Nanobody replacements against a Streptomyces recombinase domain protein

The target is a resolvase/invertase-type recombinase catalytic domain-containing protein from Streptomyces: MVTDTPTAYGYIRVRAEVGDDELRLVESELGKYAEAHGLELVHILYEDGPGISPDRLVRRLLRDDVHHVIVPSLQQVTEHRLIGGLLEAAIEREAGAALHEASALSGPVSSL

The starting nanobody, numbered sequentially like the target: EVQLVESGGGLVQAGGSLRLSCVASGITVSKHAMAWYRQPPGNERDWVATIARKKILYADSVKGRFTVSRDNAKNTLYLQMNSLEPEDTATYYCWDFRNSIWGQGTLVTVSS

A model of the two together, with the target as the first chain:
Amino acid sequence: MVTDTPTAYGYIRVRAEVGDDELRLVESELGKYAEAHGLELVHILYEDGPGISPDRLVRRLLRDDVHHVIVPSLQQVTEHRLIGGLLEAAIEREAGAALHEASALSGPVSSL
Amino acid sequence: EVQLVESGGGLVQAGGSLRLSCVASGITVSKHAMAWYRQPPGNERDWVATIARKKILYADSVKGRFTVSRDNAKNTLYLQMNSLEPEDTATYYCWDFRNSIWGQGTLVTVSS
Repeated sequence: MVTDTPTAYGYIRVRAEVGDDELRLVESELGKYAEAHGLELVHILYEDGPGISPDRLVRRLLRDDVHHVIVPSLQQVTEHRLIGGLLEAAIEREAGAALHEASALSGPVSSL
Repeated sequence: EVQLVESGGGLVQAGGSLRLSCVASGITVSKHAMAWYRQPPGNERDWVATIARKKILYADSVKGRFTVSRDNAKNTLYLQMNSLEPEDTATYYCWDFRNSIWGQGTLVTVSS
């Protein structure tokens, strides 16, 4: 029996120095992650301002009843560790959604 | 190979209607989350609507005026645009979240 595929938002920080080819690769990475993890990617929200807006993302997740967010990595979204932690907490606690990082680069080597 | 071809754009008076089409090949539109985006002249590309297996989502600016649909027999995604306003002027693109691919776009110009 095929169960329903839960939906996911993508969330990507777009900085002025990022070219179209790099952005396409990041988008492809999110799509591949979603497929591999049984998620249906239904929207990518691009953050192109001077910082990120966790409230905007949370409002959209709640409005659309989406409970999964895929980022390339928390570092891709923001270099500021405190801001990354606030984003993660907002997604999990305020939107009731799971945060996924598509990139393996944030994985096991960072604990030391 | 995946290809998306948009059509149906043109010049229309404010208050008018247009229907855009996106013919897909290399994918099955009923099996993938598909979206419409638009890029107003000189501005960033904005999300318009998504049709997924169990959800249809709209940007606030188009909700109630635009309707996304698909015809599985023709493997075609549609965007019905009603009550058009000058701020709807943009190049409209369809998007496949799984393969992260854009079509070539179709220009919609809404004159006042």

Each effect rests on a model's assessment of a predicted interface, so structures and outcomes alike are computed, not measured.

1. What happens when R53Y trades a positive charge in the binder's CDR2 for an aromatic ring? Prediction: binding is weaker. The model places neither the starting nanobody nor the mutant reliably, so contacts cannot explain the difference.

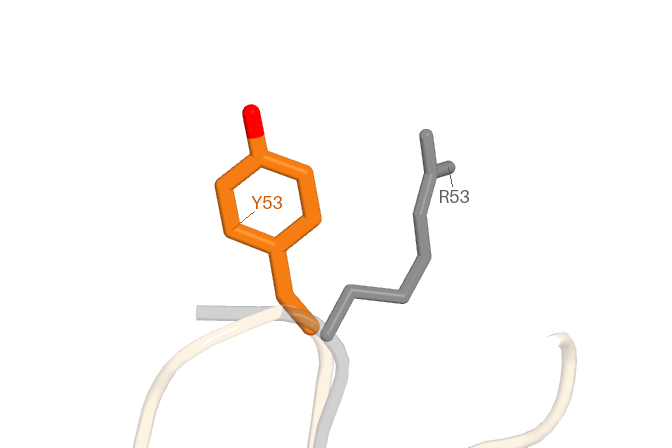
R53Y on superimposed binders, with the old side chain gray and the new orange; target residues, blue in close-ups, are too distant to appear. In every panel, a dashed line is a polar contact in that particular model; the discussion ignores those that don't recur across predictions.

2. Does T50N, which gives CDR2 a polar amide, change anything? Prediction: it is expected to hurt. The binding geometry is uncertain with either residue, and binder Thr50 stays.

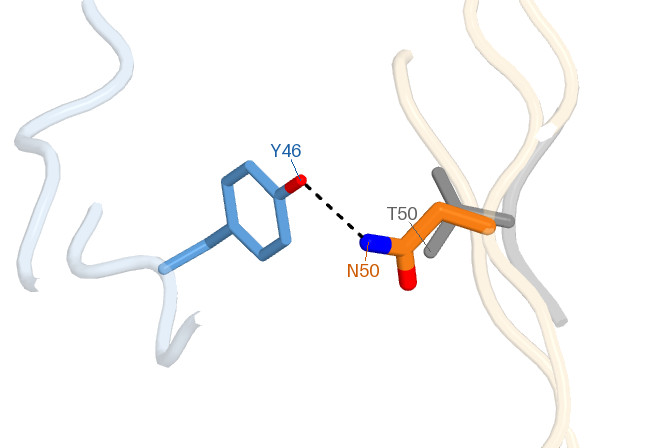
T50N on superimposed binders, with target Tyr46.

3. What about a hydrophobic side chain there, T50L? Prediction: this too is damaging. Again there is no dependable complex to interpret.

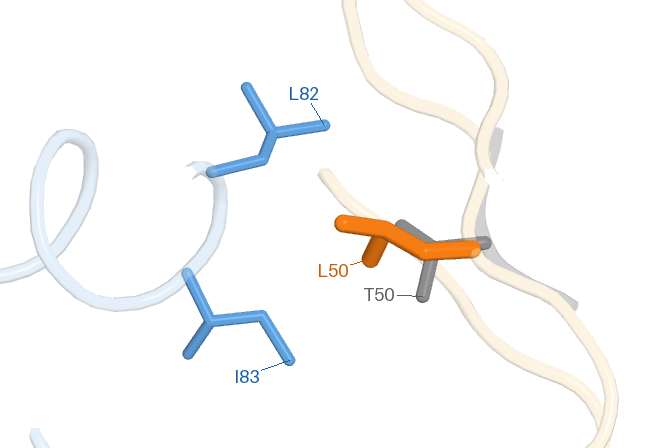
T50L on superimposed binders, with target Leu82 and Ile83.

4. Does moving a side-chain branch matter, as L57I does in CDR2? Prediction: the mutant is less likely to bind. Size and hydrophobicity are preserved, but without a settled pose the cause remains open.

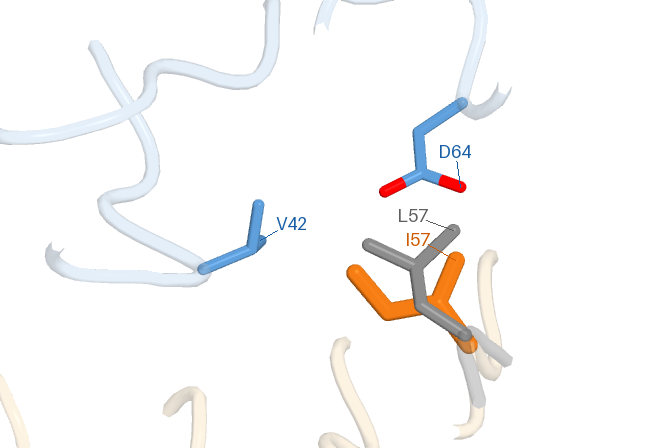
L57I with target Val42 and Asp64.

5. How does CDR3 respond when F97V replaces a ring with a small branched group? Prediction: binding weakens. Neither version docks convincingly, so no particular contact can be blamed.

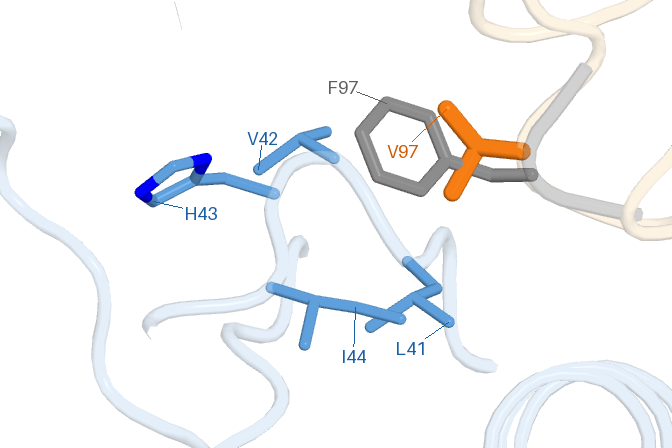
F97V with target Leu41, Val42, His43 and Ile44.

6. What does S100K do by adding a positive charge to CDR3? Prediction: it is expected to hurt. There are still no trustworthy contacts, and the starting nanobody remains the parent sequence.

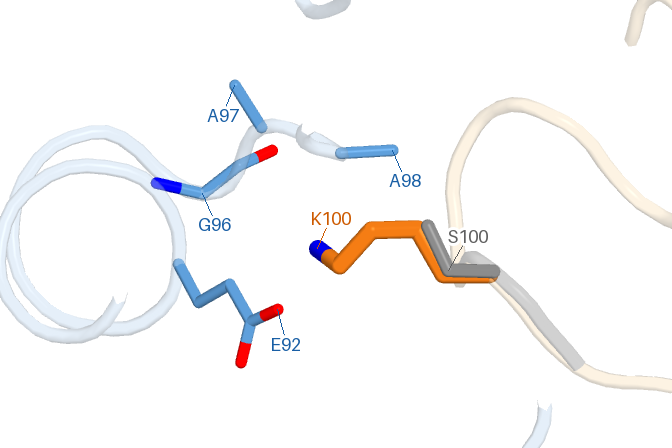
S100K on superimposed binders, with target Glu92, Gly96, Ala97 and Ala98.

7. And the opposite exchange in CDR2, K54S? Prediction: it is advantageous, and the mutant becomes the parent sequence. A credible complex now emerges, with binder Ser54 just grazing target Thr5, Thr7 and Glu40. Such light contact suggests that removing the long, charged lysine matters more than anything serine adds.

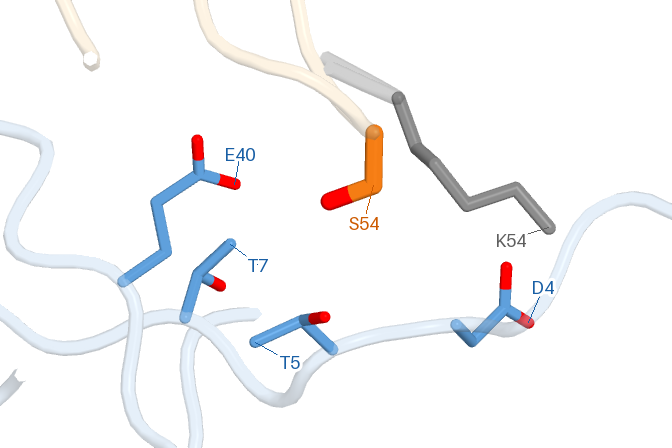
K54S with target Asp4, Thr5, Thr7 and Glu40.

8. With Ser54 in place, how does S100K fare? Prediction: binding is much weaker. In the parent sequence, Ser100 rests against target Glu27 and Ser28 and hydrogen-bonds to their backbone. The mutant has no reliable placement, perhaps because lysine is too long to fit against this helix.

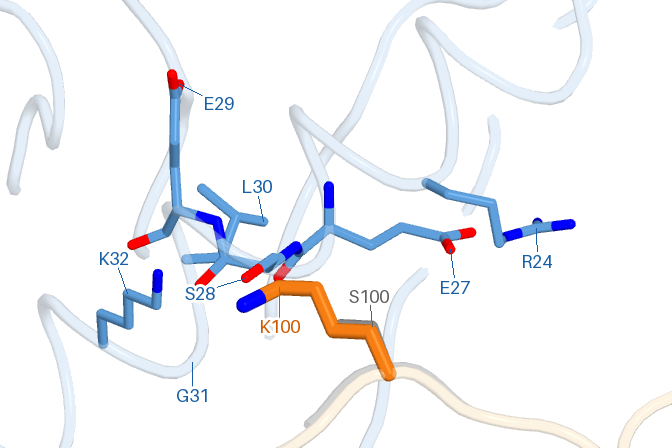
S100K on superimposed binders, with target Arg24 and Glu27 through Lys32.

9. What follows from F97L, which keeps a sizeable hydrophobic group in CDR3? Prediction: the replacement is damaging. Binder Phe97 lies across target Leu41, Val42, His43 and Ile44, where a loop runs into a strand. With leucine the pose becomes uncertain, so hydrophobicity alone seems insufficient.

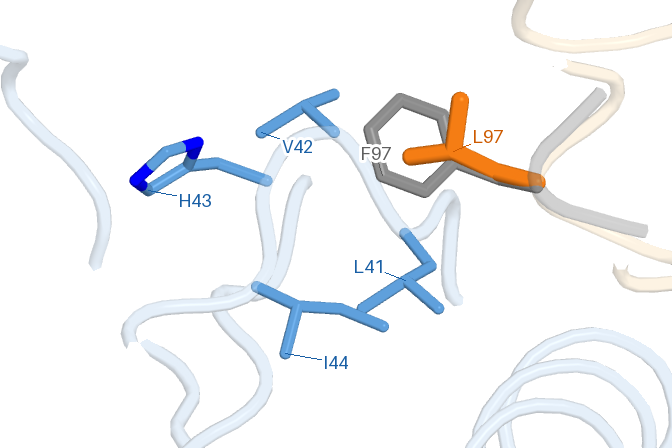
F97L with target Leu41 through Ile44.

10. Binder Ala52 in CDR2 sits near a target acid, so what does A52R do? Prediction: the mutant is far less likely to bind. Alanine nestles against target Glu40, whereas arginine leaves the model without a clear complex. Its bulk may outweigh any charge attraction.

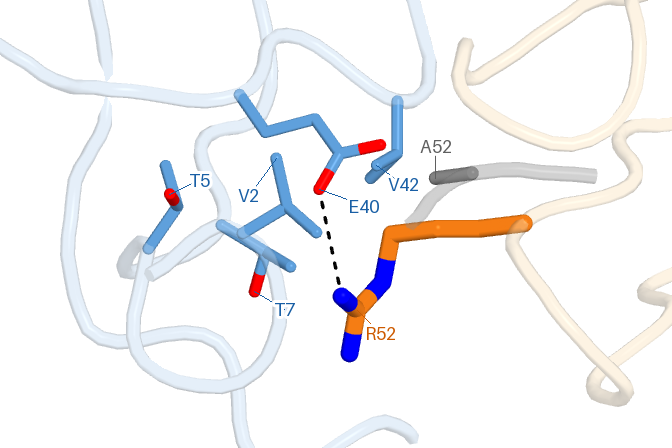
A52R with target Val2, Thr5, Thr7, Glu40 and Val42.

11. Is one positive residue equivalent to another in CDR2, as in K55R? Prediction: the exchange is expected to hurt badly. Binder Lys55 leans on target Thr7 and hydrogen-bonds to the backbone of Asp64 and Asp65. The mutant loses its defined pose; arginine's broad, flat tip may not fit where lysine's compact amine does.

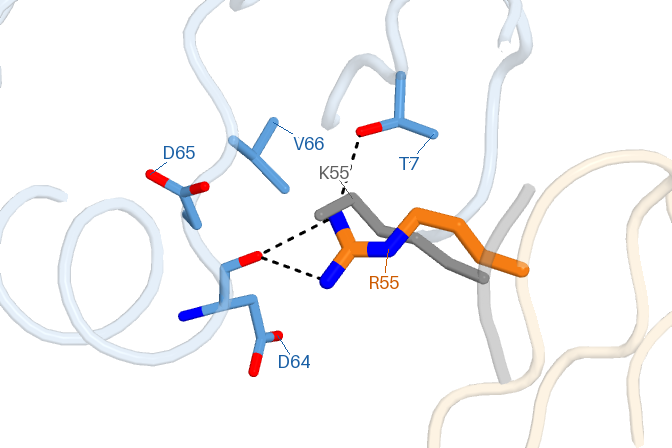
K55R with target Thr7, Asp64, Asp65 and Val66.

12. What if A33K puts a positive charge in CDR1? Prediction: binding is far weaker. Binder Ala33 also touches target Glu40, and with lysine no dependable arrangement remains. As at position 52, crowding is a plausible cause.

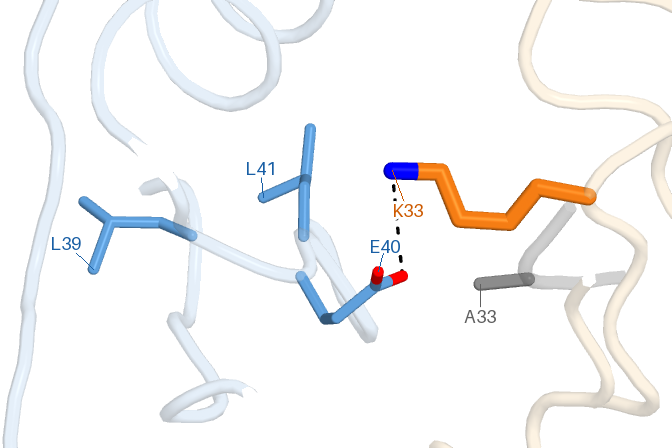
A33K with target Leu39, Glu40 and Leu41.

13. How does CDR3 take F97P, which constrains its backbone? Prediction: it is tolerated, with binding about unchanged. Of phenylalanine's four target partners, proline retains only Leu41. Elsewhere, binder Ala33 and Lys55 gain hydrogen bonds to target Glu40 and Thr7, respectively, and binder Trp95 shifts its packing from target Glu27 to Ile44. Binder Ala52 loses its packing against Glu40, and Ser100 its hydrogen bond to Glu27. These changes may cancel, through an adjustment that valine and leucine perhaps do not induce. The parent sequence keeps Phe97.

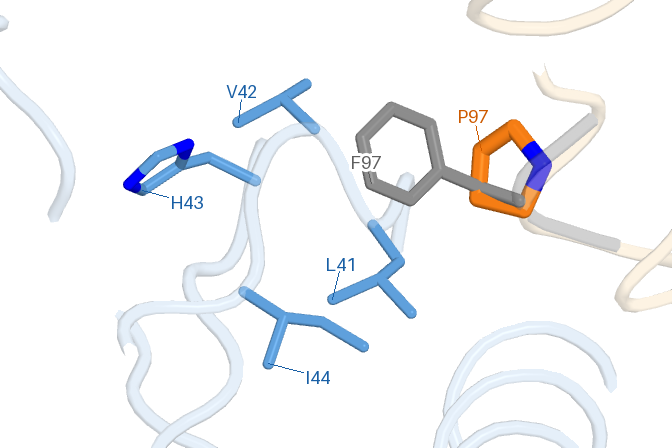
F97P with target Leu41 through Ile44.

14. What comes of removing a methyl group from CDR2 with A52G? Prediction: binding is stronger, and the replacement joins K54S in the parent sequence. Glycine only brushes target Glu40, but binder Ala33 now meets target Val42, and binder Lys55 reaches target Val66. A smaller residue may let its neighbours settle closer, which would also fit the arginine result.

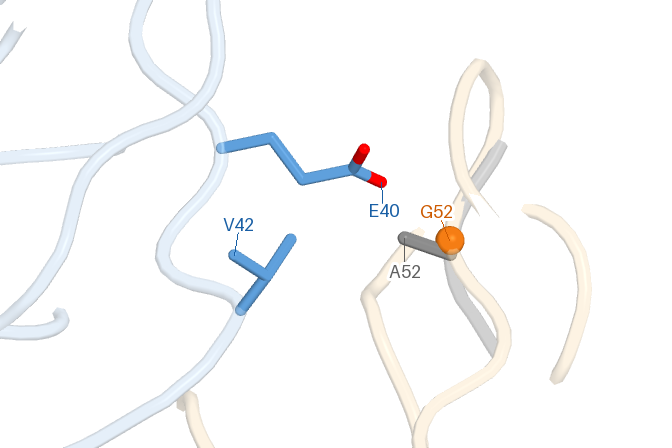
A52G with target Glu40 and Val42.

15. What happens when S100A removes a hydroxyl from CDR3? Prediction: it is expected to help greatly, and it is carried forward. Serine's hydrogen bond to the backbone of target Ser28 gives way to alanine packing against Glu27 and Ser28. Binder His32 gains a hydrogen bond to target Glu35, and the Ala33 backbone gains one to Glu40, while binder Lys55 loses its bond to the Asp64 backbone. Taken with the lysine results, this suggests that a small nonpolar group suits the helix surface.

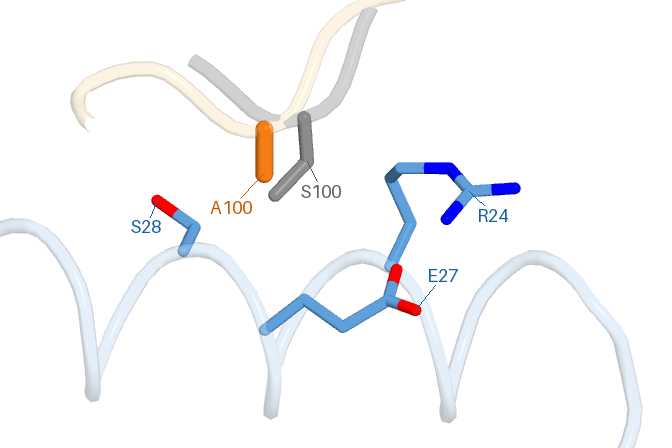
S100A with target Arg24, Glu27 and Ser28.

16. How does alanine fare in CDR2, with L57A? Prediction: it is severely damaging, so Leu57 stays. The leucine contacts target Val42 and Asp64, while the mutant cannot be placed with confidence. Alanine is probably too short to span them, and the isoleucine result hints that shape matters too.

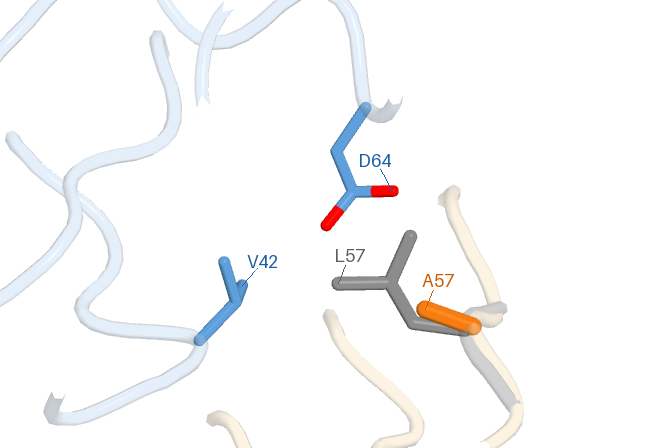
L57A on superimposed binders, with target Val42 and Asp64.

The best design carries A52G, K54S and S100A and is, by the model, far more likely to bind than the starting nanobody: EVQLVESGGGLVQAGGSLRLSCVASGITVSKHAMAWYRQPPGNERDWVATIGRSKILYADSVKGRFTVSRDNAKNTLYLQMNSLEPEDTATYYCWDFRNAIWGQGTLVTVSS

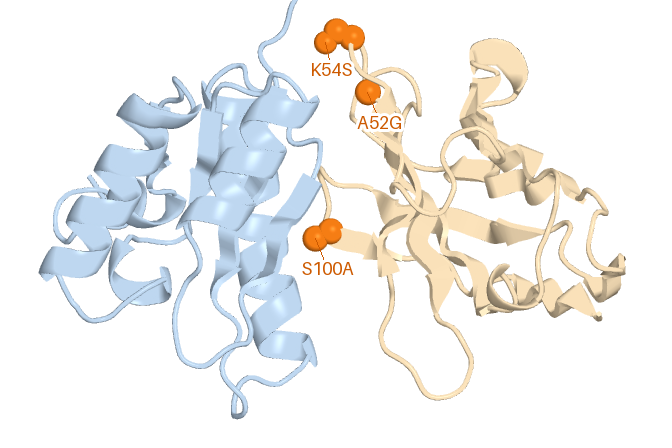
The final complex, with the target pale blue, the binder pale orange and side chains that differ from the start as orange spheres.

What does this target want from a binder? The predictions favor covering its Glu40 to Ile44 stretch. Binder Ala33, Thr50 and Leu57 gather around target Val42, framework Trp47 meets target His43, and binder Phe97 spans Leu41 to Ile44. Salt bridges link binder Arg53, Arg98 and Asp60 to target Glu40, Glu35 and Arg63, respectively, although no mutant tests the last two.

The predictions also favor small binder residues at three sites: glycine at 52, serine at 54 and especially alanine at 100. They support keeping lysine at 55, leucine at 57 and phenylalanine at 97, where proline is tolerated. They argue against long positive side chains at 33, 52 and 100, even with target glutamates nearby, and against assuming that conservative replacements such as K55R are harmless.